Interviewer: What surface does the binder cover?

Designer: A mostly helical patch, rich in acidic residues, on a four helix bundle protein from Chloroflexota, together with a loop near its N-terminus. The binder is a nanobody. All structures and binding effects here are computed, and none is measured.

Interviewer: The target sequence is: MSDKFVKFEDWEKTVPDFIKKDSLWESLYYRVALYLYDLVWDDCEILQKDFRAKNNVGQVVRSSGGISANMEEAAGRGIGTPDYVRILKISLDEIRETRGWYYRSRHALPSELLEHRFKVIDRLKALVVNTLNSHKGNLGKKK

The starting nanobody is: QVQLVESGGGLVQPGRSLRLSCAASGYISSSRRRAWYRQAPGKQRELVASISSFGWIYYADSVKGRFTISRDNGKNTVYLQMNSLKPEDTAVYYCNVYLGYYWGQGTQVTVSS

Predicted starting complex, target first:
């Protein structure tokens, strides 16, 4: 059953080289955020077929797209600056909201798909939290 | 429900060609990525090739130059043209629609003298 889902590593192999030129692509949390967005895109095809669940499509597309979009904006502010940290926390908020939309969508999604998506979302959350903590630790060692 | 049916497998001698097809029943958006995987006995399933709706193509190093993936969105079908087949290509070949949720049942390819 674990072989039923395309792994992050296999998804990553299919991304063309010209897309990977941006230095932000070197960040694991950014690549995982984009992988999650592609998973959301597929899952929305299931959601759109259920009359009640289709209202969740726009919400989860927006929240999951906001994860990587805020990472792009944060990187543009300069890694480690206060603005970087502030905007990366907005990505964390979008991760939490995306998790919520998957829970609210549970009635229209297969249970093993949900379990996989929650694992990906929680992994992404941990990556972002660890990144945020590394910058707080750096600020604390001044002087 | 979308179902995927692979066809075109068989027993062939090394150096010969096979063309695999994967037809879908039910609706699949033309924007969806299509892919071929294979699994040899006792080995993990490996990605062989993928094609996006915009023609972005990936091939595993072991098949580059010998295999060609293509798609016909009007027929909801993806193809794998396998030329210059080697014994190492022996496997069950699976298609999927995109990130792994839609899988076919597989078609056996055996390359043997």
């Amino acid at each position: 059953m674990s072989d039923k889902f395309v792994k992050f590593e296999d998804w990553e192999k299919t991304v063309p080289d010209f897309i990977k030129k941006d230095s932000l692509w070197e960040s694991l949390y950014y690549r995982v955020a984009l992988y999650l967005y592609d998973l959301v895109w597929d899952d929305c095809e299931i959601l759109q077929k259920d009359f009640r669940a289709k209202n969740n499509v726009g919400q989860v597309v927006r929240s999951s797209g906001g994860i990587s979009a805020n990472m792009e904006e944060a990187a543009g502010r300069g890694i480690g600056t206060p603005d970087y940290v502030r905007i990366l926390k907005i990505s964390l908020d979008e991760i939490r909201e995306t998790r919520g939309w998957y829970y609210r969508s549970r009635h229209a999604l297969p249970s093993e798909l949900l379990e996989h998506r929650f694992k990906v979302i929680d992994r992404l959350k941990a990556l972002v939290v660890n990144t945020l903590n590394s910058h707080k630790g750096n600020l604390g060692k001044k002087k | 429900q979308v179902q995927l049916v692979e066809s075109g497998g068989g027993l062939v001698q090394p150096g010969r060609s096979l063309r695999l097809s994967c037809a879908a029943s039910g609706y699949i958006s033309s924007s969806r990525r299509r892919a071929w995987y294979r699994q040899a006995p006792g080995k993990q399933r490996e990605l062989v090739a993928s094609i996006s709706s915009f023609g972005w193509i990936y091939y595993a190093d072991s098949v580059k130059g010998r295999f060609t993936i293509s798609r016909d969105n009007g027929k909801n079908t993806v193809y794998l043209q396998m030329n210059s087949l080697k014994p190492e290509d022996t496997a069950v070949y699976y298609c999927n629609v995109y990130l792994g949720y839609y899988w076919g049942q597989g078609t056996q390819v055996t390359v043997s003298s």

Numbering runs sequentially along each chain, without an antibody scheme. Each variant mutates the working design, meaning the best nanobody so far. What does Y58T in CDR2 do?

Designer: It is predicted to bind far worse. Tyr58 rests against the target's Lys13 and Thr14, whereas the threonine variant cannot be placed reliably. The ring may provide support that a short side chain cannot.

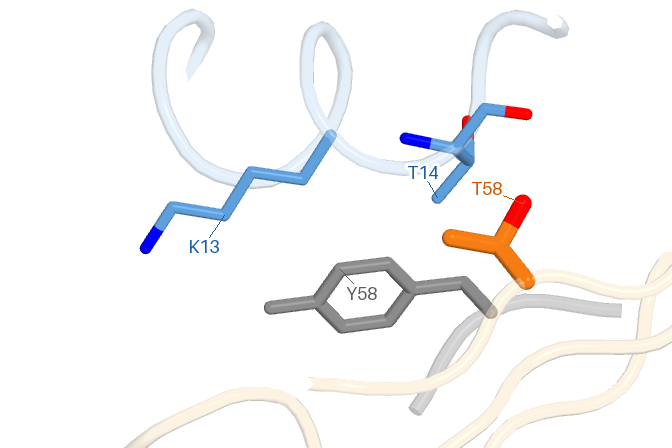
Y58T near target Lys13 and Thr14, with the old side chain gray, the new one orange and target residues blue. The close-ups each come from a single predicted structure, whose polar contacts are dashed; only those that persist from model to model count as bonds in the text.

Interviewer: And S50P, also in CDR2?

Designer: It comes out far behind in the prediction. Ser50 grazes the target's Thr14, and proline packs against it. That doesn't explain the loss, though proline might strain the backbone.

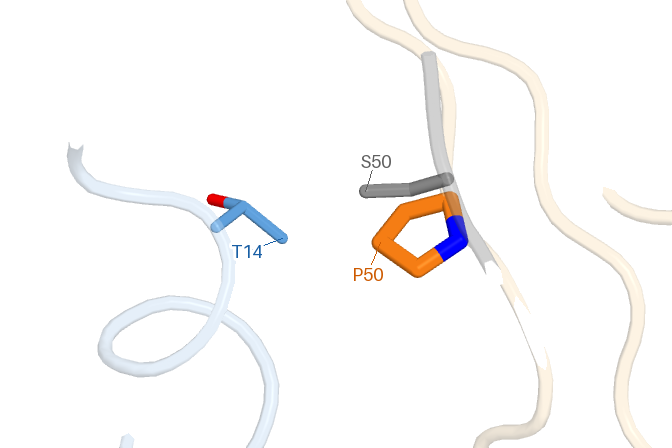
S50P beside target Thr14.

Interviewer: What about L99I in CDR3?

Designer: Predicted binding is about the same. Leu99 touches the target's Val6, Asp38 and Leu39, and its backbone hydrogen-bonds to that of Val6. Isoleucine also reaches target Trp11 and Tyr35 but lacks that bond, so gains and losses may cancel.

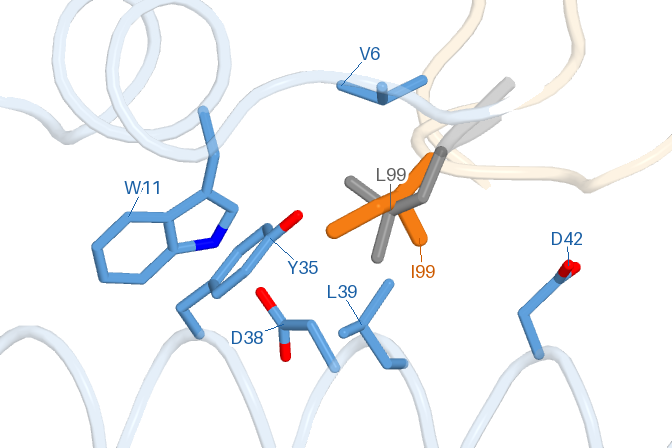
L99I among target Val6, Trp11, Tyr35, Asp38 and Leu39.

Interviewer: R33Q in CDR1 with Y101E in CDR3?

Designer: The pair comes out roughly level in the prediction. Gln33 loses arginine's hydrogen bond to target Thr14, and Glu101 gives up tyrosine's packing on target Ile46, Pro110 and Leu113. The binder's Arg32 gains packing on target Asp42, but the contacts don't fully explain the tolerance.

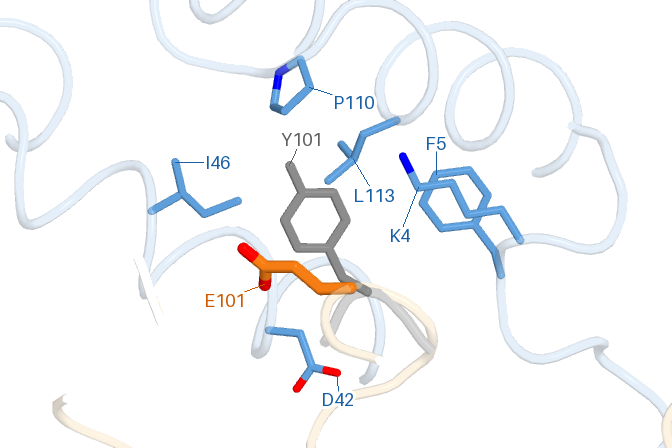
Y101E near target Ile46, Pro110 and Leu113.

Interviewer: How does Y98H in CDR3 fare?

Designer: It makes little difference in silico. Either ring lies against the target's Asp42.

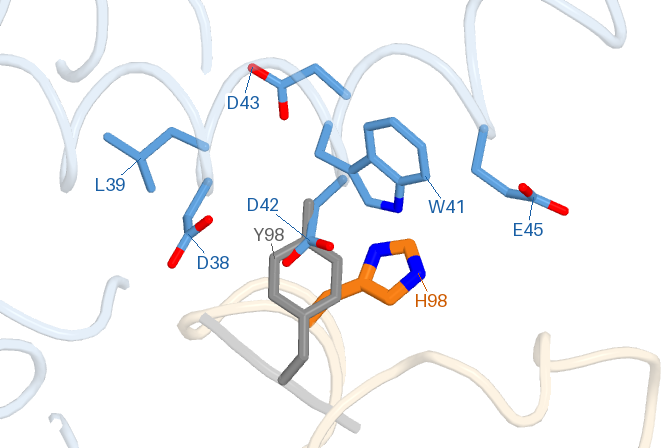
Y98H near target Asp42 and its neighbors.

Interviewer: And G100L in the same loop?

Designer: It is predicted to impair binding. Gly100 skims the target's Lys4, Phe5 and Val6, while leucine meets target Asp42 instead. The loop may need glycine's small size or flexibility.

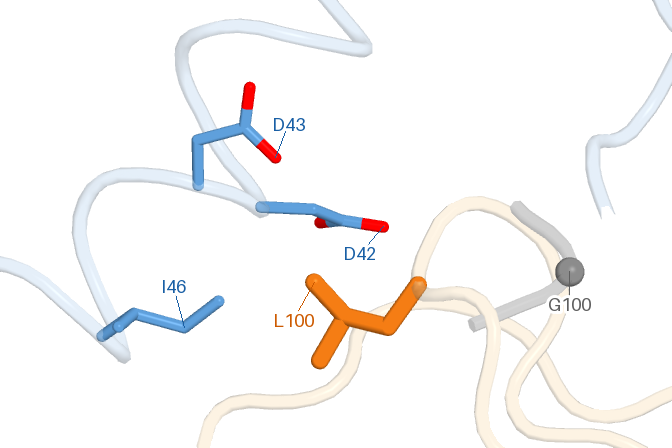
G100L near target Asp42, Asp43 and Ile46, with the old binder overlaid on the new pose.

Interviewer: What happens with W56Y in CDR2?

Designer: It outperforms the starting nanobody in silico and replaces it as the working design. Trp56 covers the target's Pro16 and Phe18, while tyrosine covers Thr14 and Pro16. The binder's Arg33 also gains a salt bridge to target Asp38, so the smaller ring may let the interface settle better.

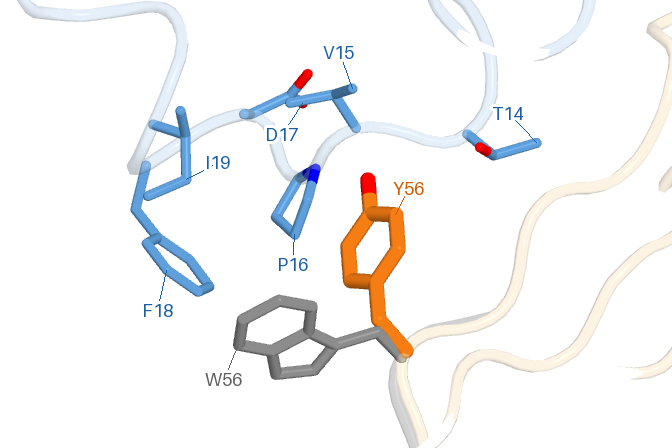
W56Y near target Thr14, Pro16 and Phe18.

Interviewer: R32M and R33M together, in CDR1?

Designer: This variant is expected to be a stronger binder, and both mutations are kept. Arg32 forms salt bridges with target Asp42 and Glu45, and Arg33 with Asp38. Met32 still packs against Asp42 and Glu45, while Met33 lies on target Thr14. Neutral packing apparently can replace charge pairing even on this acidic surface, though neither mutation can be credited alone.

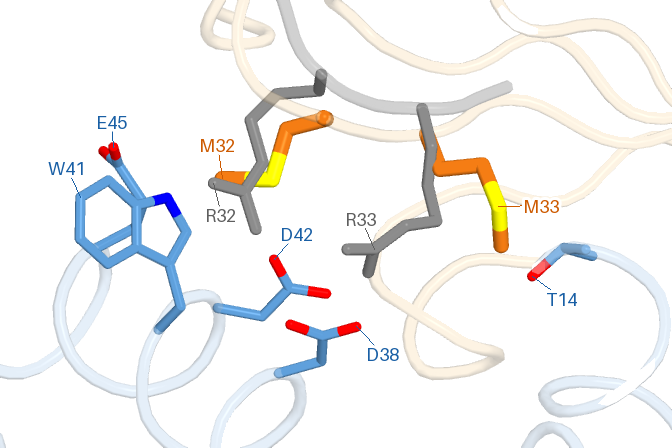
R32M and R33M near target Thr14, Asp38, Asp42 and Glu45.

Interviewer: What about G100N with Y101D?

Designer: Together they are predicted to impair binding severely. Asn100 finds no lasting contact, and Asp101 keeps target Phe5 but loses Ile46, Pro110 and Leu113. The binder's Leu99 also loses its backbone bond to target Val6. Since an acid at 101 is tolerated in the earlier pair, replacing glycine may contribute.

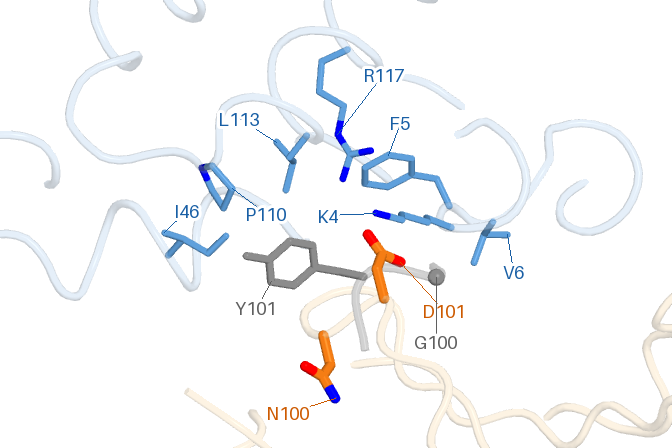
G100N and Y101D near target Phe5, Val6, Ile46, Pro110 and Leu113.

Interviewer: And Y56T with G100R?

Designer: That variant falls far behind in the prediction. Thr56 holds target Pro16 but loses Thr14, and Arg100 only brushes target Asp42. The nanobody shifts, breaking hydrogen bonds from its Ser29 and Tyr37 to target Glu45 and Asp10, respectively. Either mutation could be responsible.

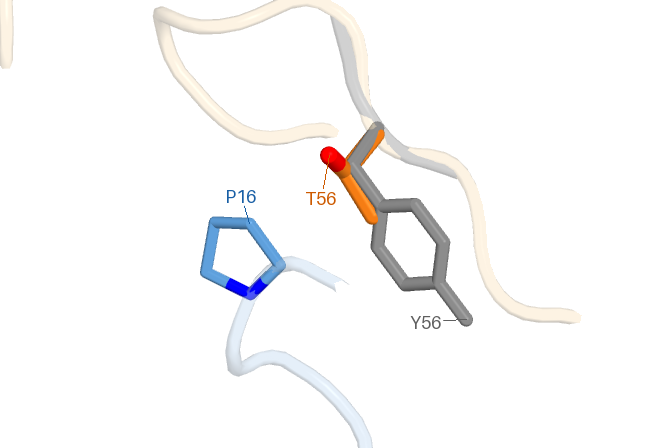
Y56T near target Pro16, with the old binder overlaid on the new pose.

Interviewer: S50D with Y56L?

Designer: It is expected to be a much weaker binder. Asp50 presses on target Thr14, Leu56 trades Thr14 for Phe18, and the same Ser29 and Tyr37 hydrogen bonds disappear. Burying a charge, losing the ring, or both could be costly.

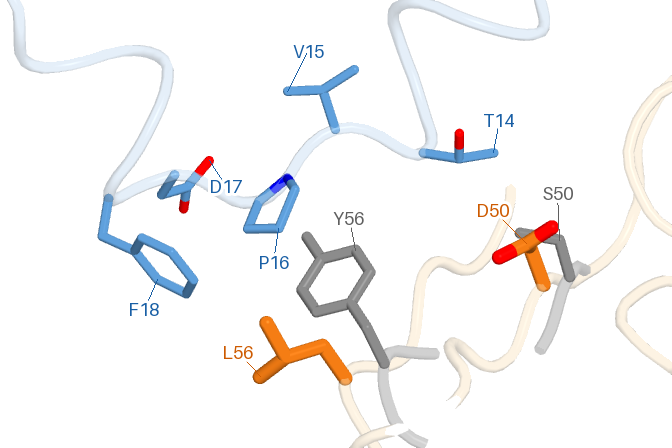
S50D and Y56L near target Thr14, Pro16 and Phe18.

Interviewer: What does S31N in CDR1 do?

Designer: Predicted binding is essentially unchanged, so serine stays. Both side chains make only glancing contact with the target's Trp41 and Glu45.

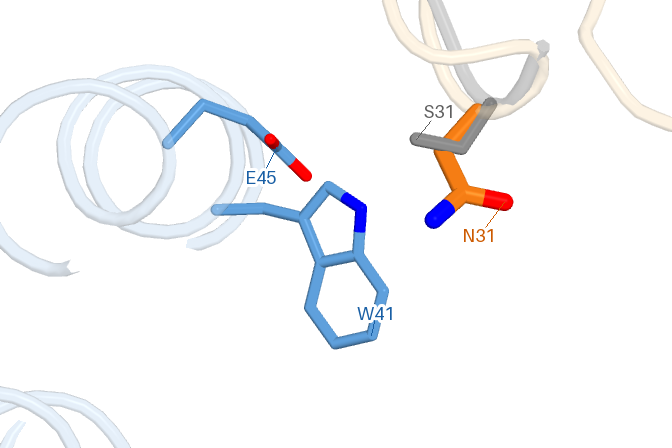
S31N beside target Trp41 and Glu45.

Interviewer: How about L99Y?

Designer: It is predicted to bind better and joins the working design. Tyrosine keeps the backbone bond to target Val6 and the packing on Val6, Asp38 and Leu39. It adds packing on target Trp11 and Asp42, though a backbone hydrogen bond to Asp42 goes. The larger side chain seems to fill this site more completely.

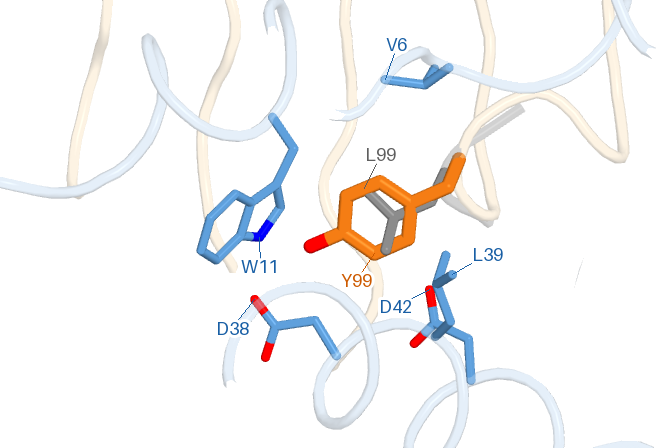
L99Y among target Val6, Trp11, Asp38, Leu39 and Asp42.

Interviewer: And Y58W?

Designer: It underperforms badly in silico. Tyr58 packs against target Lys13, and tryptophan adds a hydrogen bond to that residue's backbone and contact with Thr14. The binder's Leu47 loses its contact with Lys13, possibly through crowding, but the contacts don't explain so large a drop.

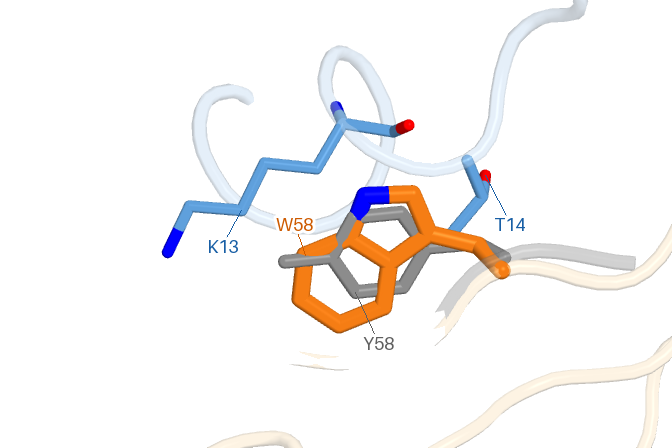
Y58W beside target Lys13 and Thr14.

Interviewer: What about Y99N?

Designer: It is predicted to bind much worse. Asparagine keeps the backbone bond to target Val6 and hydrogen-bonds to Asp42, but no longer packs on Trp11, Asp38 or Asp42. A small polar group apparently cannot stand in for tyrosine.

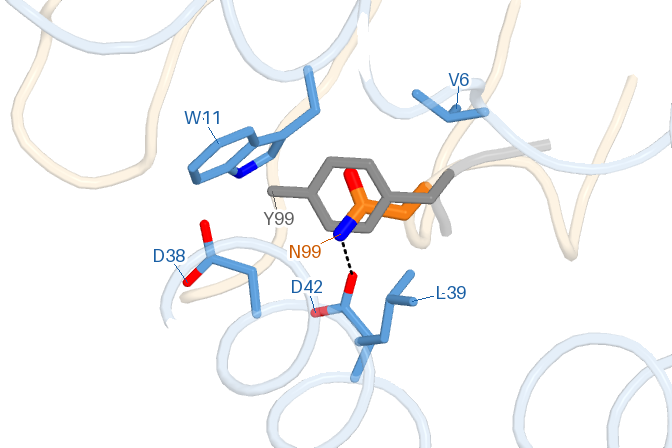
Y99N among target Val6, Trp11, Asp38, Leu39 and Asp42.

Interviewer: How does M32H fare?

Designer: It comes out behind in the prediction. Histidine hydrogen-bonds to target Asp42 but gives up methionine's packing on Glu45, and the binder's Ser29 loses its hold on Glu45 too. Those losses may outweigh the new bond.

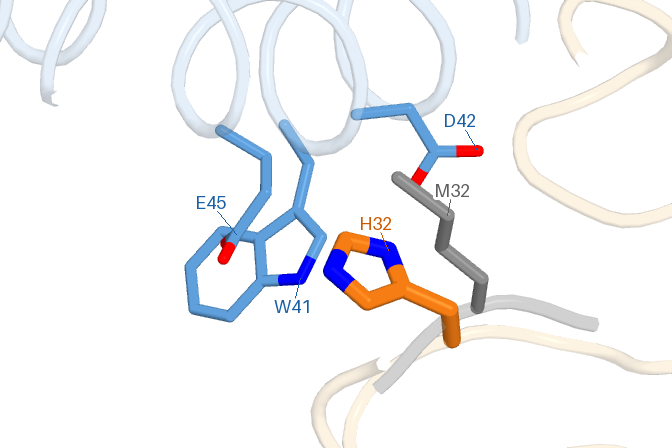
M32H near target Trp41, Asp42 and Glu45.

Interviewer: And Y99F?

Designer: A far weaker binder is expected. Phenylalanine keeps the backbone bond and most of the packing, but loses target Asp42. Only the hydroxyl differs, which suggests that it matters, although the contacts don't show why it matters so much.

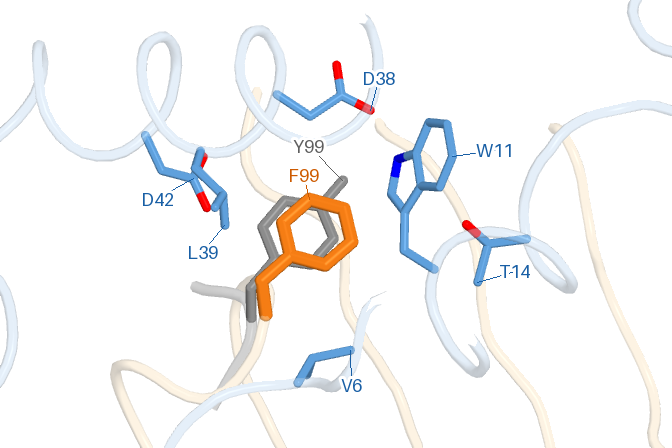
Y99F among target Val6, Trp11, Asp38, Leu39 and Asp42.

Interviewer: Which design is best overall?

Designer: The one carrying R32M, R33M, W56Y and L99Y. It is predicted to bind far better than the start, with a confidently modelled interface.

Its sequence is: QVQLVESGGGLVQPGRSLRLSCAASGYISSSMMRAWYRQAPGKQRELVASISSFGYIYYADSVKGRFTISRDNGKNTVYLQMNSLKPEDTAVYYCNVYYGYYWGQGTQVTVSS

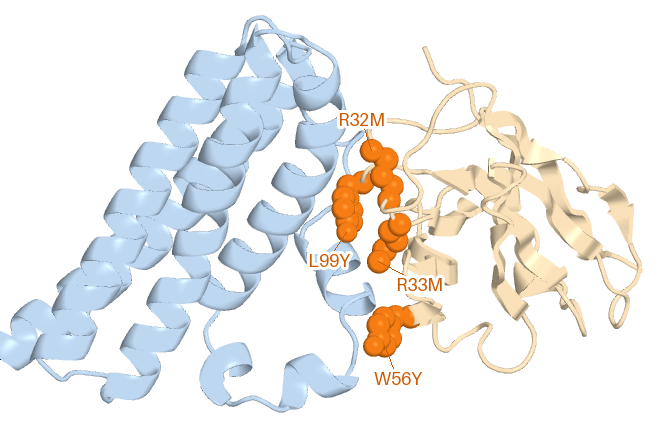
The final complex, with the target pale blue, the binder pale orange and side chains that differ from the start as orange spheres.

Interviewer: What does this target want from a binder?

Designer: The predictions favor tyrosine at binder position 99, pairing its backbone with target Val6 and packing against Trp11, Asp38, Leu39 and Asp42. Beside it they favor glycine at 100, while either tyrosine or histidine serves at 98. In CDR2 they favor Tyr56 over target Pro16 and Tyr58 against target Lys13. In CDR1, methionines at 32 and 33 are preferred as a pair to arginines, despite the nearby acids. The binder's framework adds hydrogen bonds from Tyr37 to target Asp10, and from Arg45 and Trp103 to the backbone of the target's N-terminal loop.

The predictions argue against phenylalanine or asparagine at 99, threonine or tryptophan at 58, proline at 50, histidine at 32 and larger residues at 100. An added hydrogen bond alone is a poor guide, since several variants gain one and are still predicted to bind worse.